The target is an acetyltransferase from Bacillaceae.

Target sequence: MQVTQVTNKLQWEKVCQIRKEVFVEEQEVPLSDEFDKHDQDPNTKHILIEIDNQPAATGRIRIVDGKGKLERICVSLSFRKKGLGKLIVKNLEAIARDKNALAVFLHGQTHAEGFYQSLNYQTVSDVFIEDGIPHIVMEKNLE

Starting binder: SIAFLLSMIDEWLAWLREQGEDELAERLERKVRRALERGDEEMLWDAYEEAMQAVAERNGASGSGRSSSRRDAYDQ

This is the structural model for those sequences.
């Protein structure tokens, strides 16, 4: 198993494969909406997990108003239930700490609330609809 | 893989044509064809990145600040 920050085009292609599989094909997000201006922003960092050189999981982080915003966290169907979602979140939190952010936050689908609560995130909003799916804002203080 | 890059480019160029960007889509399509004829992988990647950027810029102008979906993150 390899856990890397994305630094080259081959790793970036694998990120695109996972996000297309999960968000575009499974969740029916239009391809035109899935990849946005933040993906190639130098201040955006991407984590990739590979198992036997196969793209397995990804997520990204960018700093928004001094906090790390976690986005686009997904696990390929074939690699689910192996702890990869937790490993992505922990690696993104480490990047936030390296960037001197004291907190992280995310817009989570409501069905994932328990998962993030197990990682010490707290819900700080009411339910809202984003991309046609119910979401909540969750936050975690780092340190 | 070349096949994955071409499939993504094709979808992005089709969307650009729907937005009235026929000239841009045609230019990028010619760049892809030239890259394939020459076996120029770097030119193919350049076309891929240009297509993605063009779509992102025009969607951002539409005001869609749609954020992350996190389907299955809790499945780990």
């Amino acid at each position: 198993m390899q856990v890397t920050q994305v630094t080259n085009k081959l790793q970036w292609e694998k990120v695109c494969q996972i996000r297309k599989e999960v968000f575009v094909e499974e969740q029916e997000v239009p391809l035109s909406d899935e990849f946005d201006k933040h993906d190639q922003d130098p201040n955006t960092k991407h984590i990739l997990i590979e198992i036997d050189n196969q793209p397995a999981a990804t997520g990204r982080i960018r700093i928004v108003d001094g906090k790390g915003k976690l986005e686009r966290i997904c696990v390929s169907l074939s690699f689910r239930k192996k702890g990869l979602g937790k490993l992505i979140v922990k690696n993104l939190e480490a990047i936030a700490r390296d960037k001197n952010a004291l907190a992280v936050f995310l817009h989570g689908q409501t069905h994932a609330e328990g998962f993030y609560q197990s990682l010490n995130y707290q819900t700080v909003s009411d339910v809202f609809i984003e991309d046609g799916i119910p979401h909540i804002v969750m936050e975690k203080n780092l340190e | 893989s070349i096949a994955f890059l071409l499939s993504m480019i094709d979808e992005w160029l089709a969307w650009l044509r729907e937005q009235g960007e026929d000239e841009l889509a045609e230019r990028l399509e010619r760049k892809v064809r030239r890259a394939l004829e020459r076996g120029d992988e770097e030119m193919l990647w350049d076309a891929y990145e240009e297509a993605m950027q063009a779509v992102a810029e025009r969607n951002g102008a539409s005001g869609s600040g749609r954020s992350s979906s996190r389907r299955d993150a809790y499945d780990q």

Every structure and outcome here comes from computational prediction, not from measurement.

## Mutant 1

Q: Judge A56K: does predicted binding drop?

A: Yes, sharply. A56, in the binder's third helix, rests against target D36. Lysine might seem a good partner for that acid, yet no reliable complex emerges. Its long side chain may not fit.

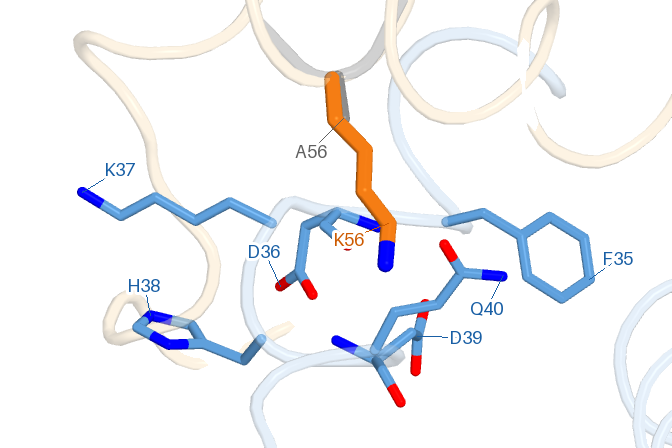
A56K laid onto the parent's pose near target D36 and K37, with the old side chain gray, the new one orange and target residues blue. Each close-up shows one of several predicted models, with close polar atoms joined by dashes; the text counts only contacts that most of the models share.

## Mutant 2

Q: Is D75E predicted to bind more tightly than the parent sequence?

A: No, binding is essentially unchanged. In the binder's tail, D75 lies against target R80, while the longer glutamate only grazes target G85, A112 and F115. The parent sequence stays.

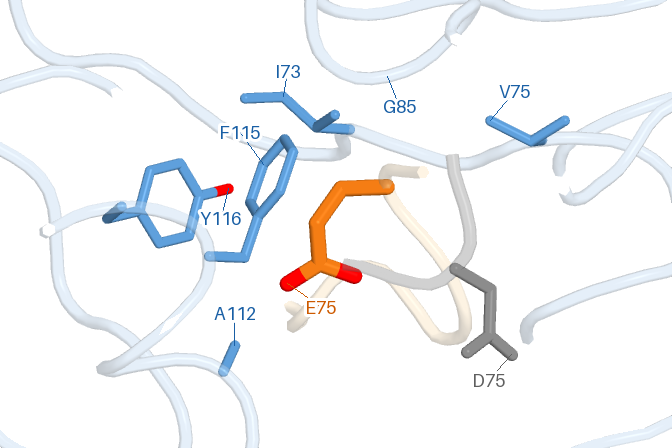
D75E near target G85, A112 and F115, with the old binder laid onto the new pose.

## Mutant 3

Q: What does W45F do to complex formation?

A: It is predicted to be strongly disfavoured, with no dependable pose. W45, in the third helix, covers target K9 and E13. Phenylalanine's smaller ring probably covers too little.

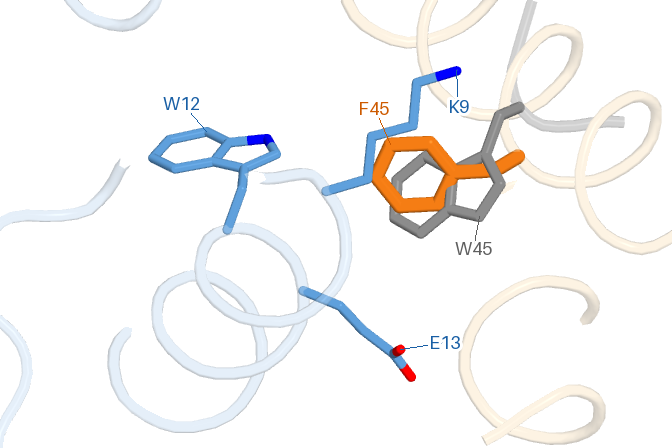
W45F beside target K9, W12 and E13.

## Mutant 4

Q: Could you tell me whether E42Q binds more tightly or more loosely?

A: Far more loosely, by prediction, and its placement is uncertain. E42, in the third helix, only brushes target K9. Losing a negative charge near that lysine may matter, but so faint a contact hardly explains the result.

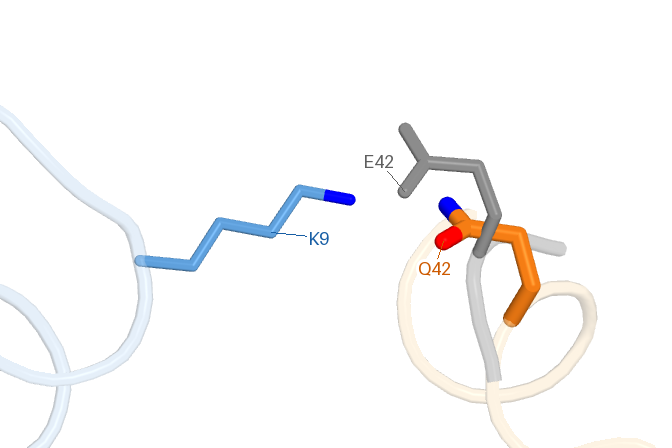
E42Q near target K9.

## Mutant 5

Q: Judge A56V: does predicted binding drop?

A: No, it climbs. Valine keeps the contact with target D36 and reaches K37, suggesting room for a little more bulk. Elsewhere, binder R66 gains a salt bridge to target D131, and binder R71 meets target V22 and pairs with E26. A56V joins the parent sequence.

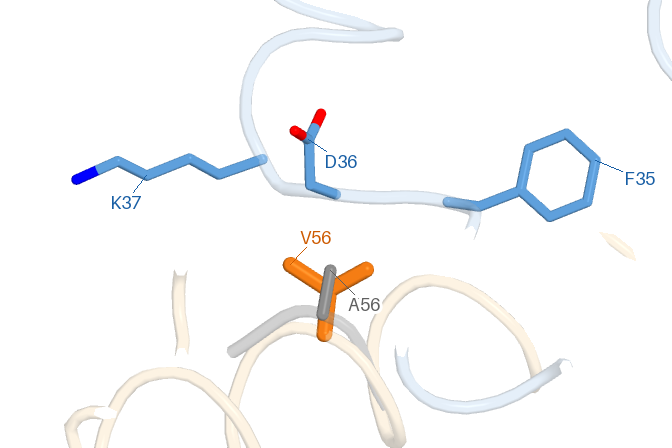
A56V beside target F35, D36 and K37.

## Mutant 6

Q: Does D72S bind the target more tightly than the parent sequence?

A: No, predicted binding is about the same. Serine in the tail still touches target Y116 but loses the aspartate's hydrogen bond to it. Binder R71 leaves target V22 and E26, but also escapes the like charge of R80, so the changes may offset each other. We keep D72.

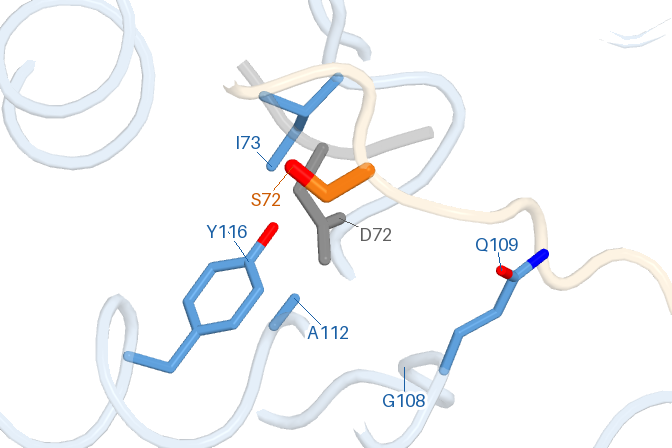
D72S near target I73 and Y116.

## Mutant 7

Q: Predict the effect of V56F on complex formation.

A: It is predicted to be heavily disfavoured, with no convincing pose. Alanine and valine fit against target D36, whereas lysine and phenylalanine both fare badly. The likely constraint is size.

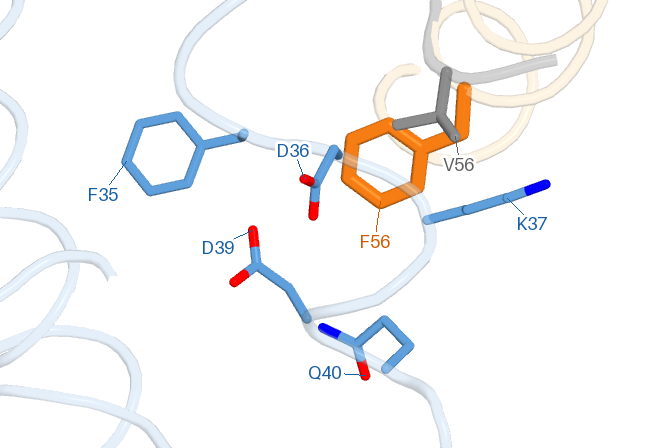
V56F beside target D36 and K37.

## Mutant 8

Q: Would you say M52R/Q53A/R66A binds more tightly or more loosely?

A: Much more loosely, the prediction says, and no clear pose remains. In the third helix, M52 nestles against target W12, F35 and Q40, while Q53 skims Q40. In the tail, R66 pairs with target D131. A charge forced against aromatic rings could be costly, as could the lost salt bridge, but we cannot separate them.

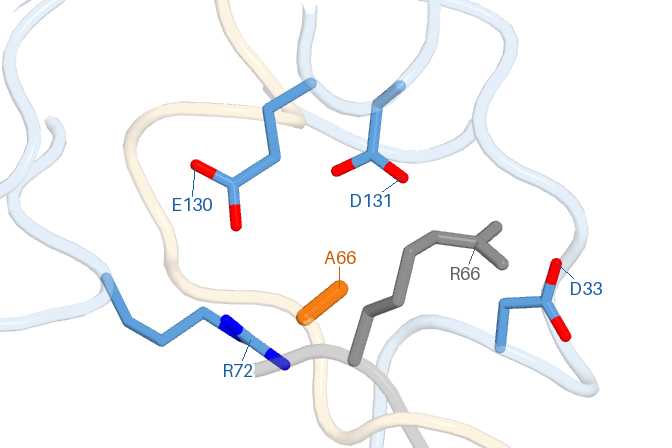
R66A laid onto the parent's pose near target D33 and D131.

## Mutant 9

Q: Judge S1N/M8K/E11Y: does predicted binding fall?

A: Yes, steeply, leaving no trustworthy pose. Binder S1 makes a backbone hydrogen bond to target E13. In the first helix, M8 sits against target K20, L31 and F35, and E11 forms a salt bridge with K20. Adding a positive charge near K20 while removing its acidic partner is a plausible cause, though no mutation is tested alone.

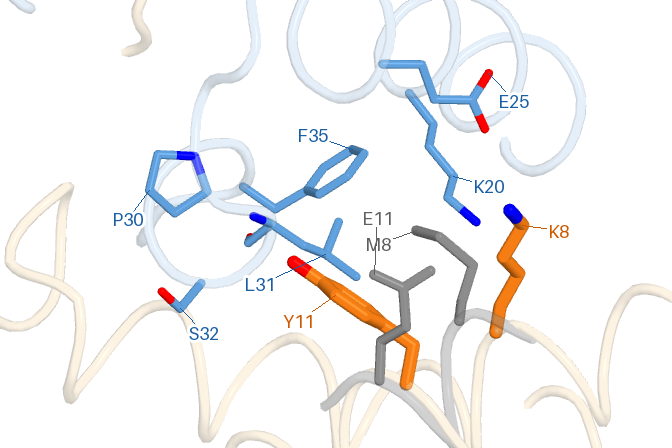
M8K/E11Y laid onto the parent's pose near target K20, L31 and F35.

## Mutant 10

Q: Is S7D/E42K/S67G expected to bind more tightly than the parent sequence?

A: No, far more weakly, and it cannot be placed with confidence. Binder S7, E42 and S67 make only glancing contacts, with target K20, K9 and R72/E130 respectively, which explain little. As in E42Q, the acid at 42 is gone, but the other mutations may contribute.

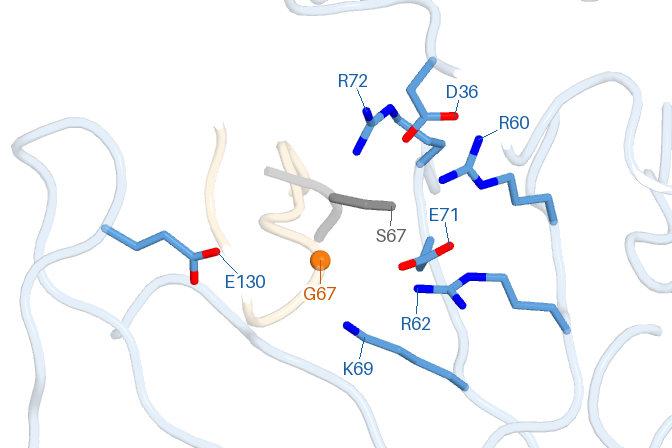
S67G near target R72 and E130.

## Mutant 11

Q: How does G60E affect complex formation?

A: It is predicted to be favoured. G60, at the end of the third helix, has no consistent contact, while glutamate reaches target K37. Opposite charge and better helix propensity may both help. The pose also shifts, and the contacts that binder R66 and R71 gained with A56V disappear. G60E is carried forward.

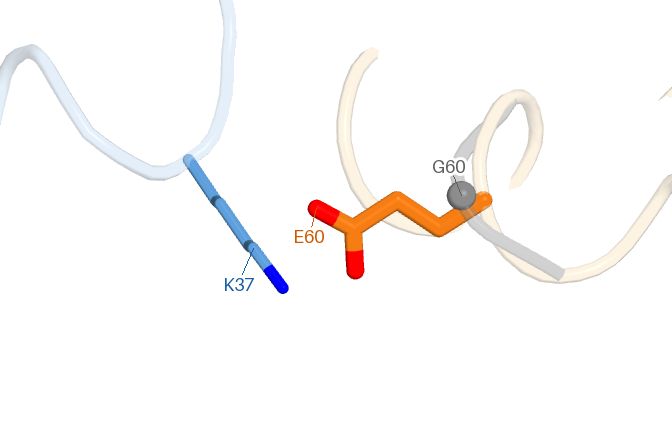
G60E beside target K37.

## Mutant 12

Q: Could you say whether S67R binds more tightly or more loosely?

A: Neither; it is predicted to bind about as well. S67 now has no lasting contact, and arginine adds a salt bridge to target D33. Perhaps tethering a flexible tail costs what the pairing earns. We keep S67.

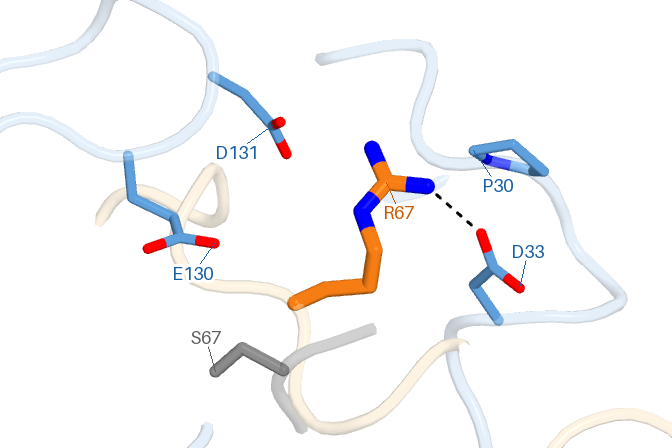
S67R near target D33.

## Mutant 13

Q: Judge L5R/A73S/D75L: does modelled binding drop?

A: No, it rises. In the first helix, R5 keeps leucine's contact with target E13 and adds a salt bridge. In the tail, S73 hydrogen-bonds to target Q27, replacing alanine's backbone bonds to I73 and V75.

Position 75 leaves target R80, and its leucine settles against target I73, F115 and Y116, a hydrophobic patch, with a backbone bond to G85. Binder D72 and Y74 also gain packing on target Y116 and R80, respectively. All three mutations enter the parent sequence, and none can claim the credit alone.

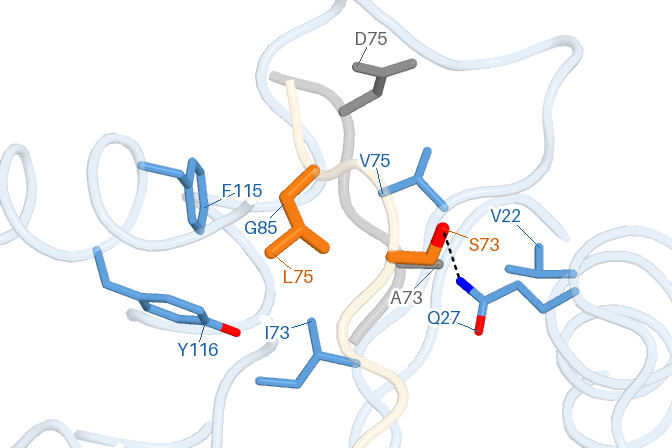
D75L and A73S near target Q27, I73, F115 and Y116.

## Mutant 14

Q: Does W45Y bind the target more tightly than the parent sequence?

A: No, predicted binding is weaker. Tyrosine retains target K9 but loses E13. Together with W45F, this suggests that spanning both takes tryptophan's double ring.

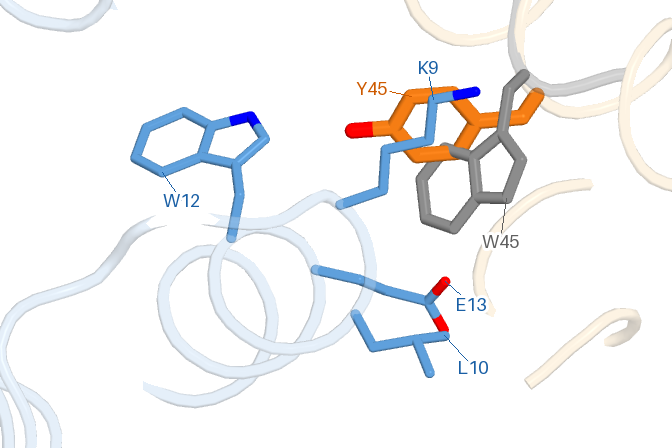
W45Y beside target K9 and E13.

## Mutant 15

Q: What should we expect of W15A/W45Y/R66E in forming the complex?

A: Formation is predicted to be strongly disfavoured, with no credible pose. W15, in the first helix, loses the ring that lies against target S32 and hydrogen-bonds to it. R66E puts an acid near target D33 and D131, which arginine only skims. Either could deepen the loss seen with W45Y alone.

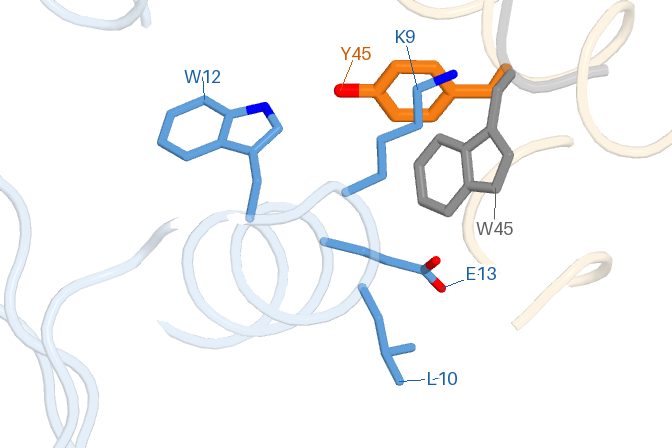
W45Y near target K9, W12 and E13.

## Mutant 16

Q: Would you tell me whether I9V/W45Y/D72S binds more tightly or more loosely?

A: More loosely, in the prediction. Binder position 9 has no stable contact either way, and Y45 again misses target E13. S72 gives up hydrogen bonds to target Y116 and the I73 backbone, and binder L75 slips from target I73 and G85. Binder E49 gains a hydrogen bond to target W12. W45Y alone could account for the decline.

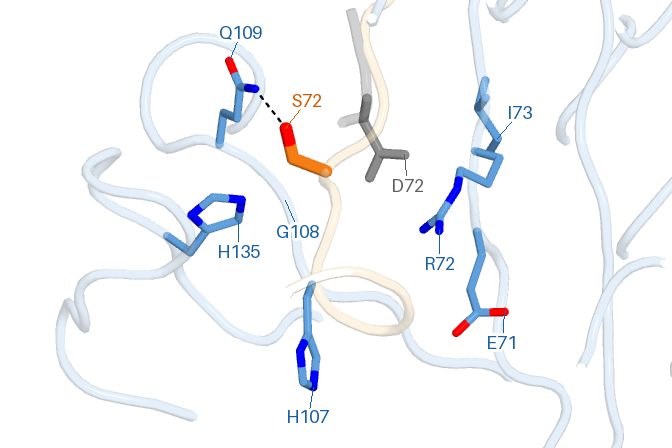
D72S near target I73, H107, Q109 and H135.

## Mutant 17

Q: Judge N59E/R66P/L75A: does predicted binding drop?

A: Yes, greatly. N59, in the third helix, hydrogen-bonds to target D33 and the S32 backbone. Glutamate still bonds to S32 but brings a like charge close to D33. A75 abandons the hydrophobic patch and only grazes target V75, and binder D72 loses its packing on target Y116.

P66 does settle on target D33 and D131, and binder M52 on target Q40. Repulsion and lost burial probably outweigh those gains, in unknown shares.

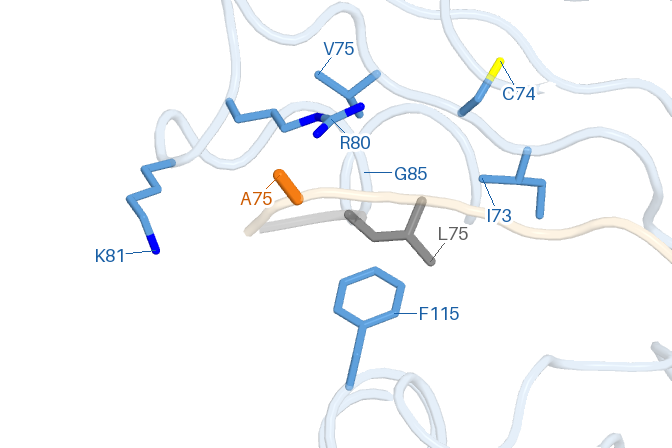
L75A near target I73, V75 and F115.

## Mutant 18

Q: Is F4M predicted to bind more tightly than the parent sequence?

A: No, much more weakly. F4, in the first helix, lies across target E13, C16, Q17 and K20, and methionine keeps only E13 and Q17. Hydrophobicity alone seems insufficient without the broad ring.

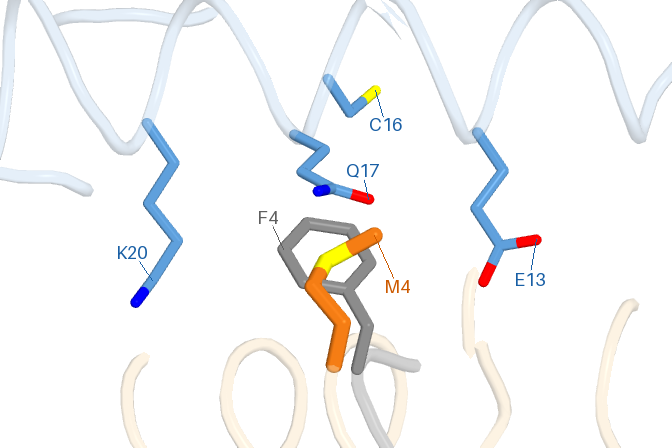
F4M against target E13, C16, Q17 and K20.

## Mutant 19

Q: Predict the effect of R27E on complex formation.

A: It is predicted to be essentially unaffected. Position 27, in the binder's second helix, has no regular target contact with either charge. The parent sequence stays.

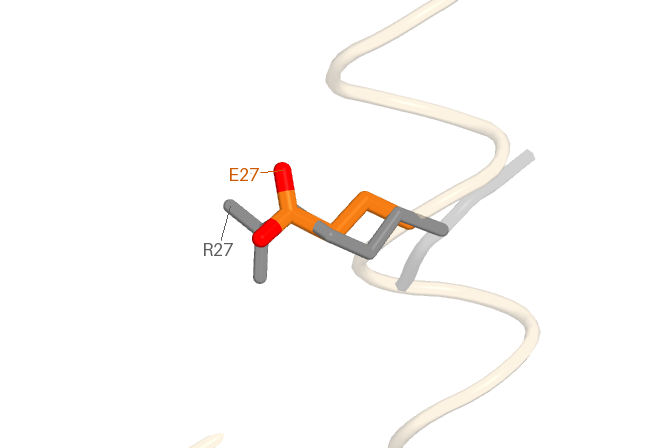
R27E, with no target residue close enough to draw.

## What the target wants

The best design carries L5R/A56V/G60E/A73S/D75L. Its predicted binding is far better than the starting binder's, with a confidently modelled interface.

Final sequence: SIAFRLSMIDEWLAWLREQGEDELAERLERKVRRALERGDEEMLWDAYEEAMQAVVERNEASGSGRSSSRRDSYLQ

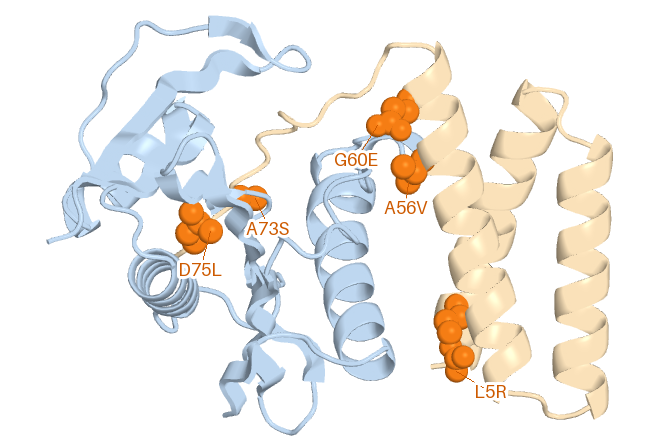
The final complex, with the target pale blue, the binder pale orange and side chains that differ from the start as orange spheres.

The predictions favour large aromatics against the target's K9–K20 helix: phenylalanine at binder position 4 and tryptophan at 45. At 56 they favour a compact side chain, with valine the best tried against target D36 and K37. They also favour glutamate at 60, which forms a salt bridge with target K37 in the final model, and keeping E42, for less obvious reasons.

Other preferences rest on contacts and combined mutations. Binder M8, W12 and M52 supply hydrophobic cover around target F35, while binder W15 and N59 hydrogen-bond around target S32 and D33. Binder R5 and E11 complement target E13 and K20. In the tail, binder S73 bonds to target Q27, and L75 suits the target's I73/F115/Y116 patch.

The predictions argue against smaller side chains at 4 and 45, bulk at 56 and, more tentatively, charges at 8 and 52 or an acid facing target D33. An extra salt bridge from the tail, as in S67R, need not improve predicted binding.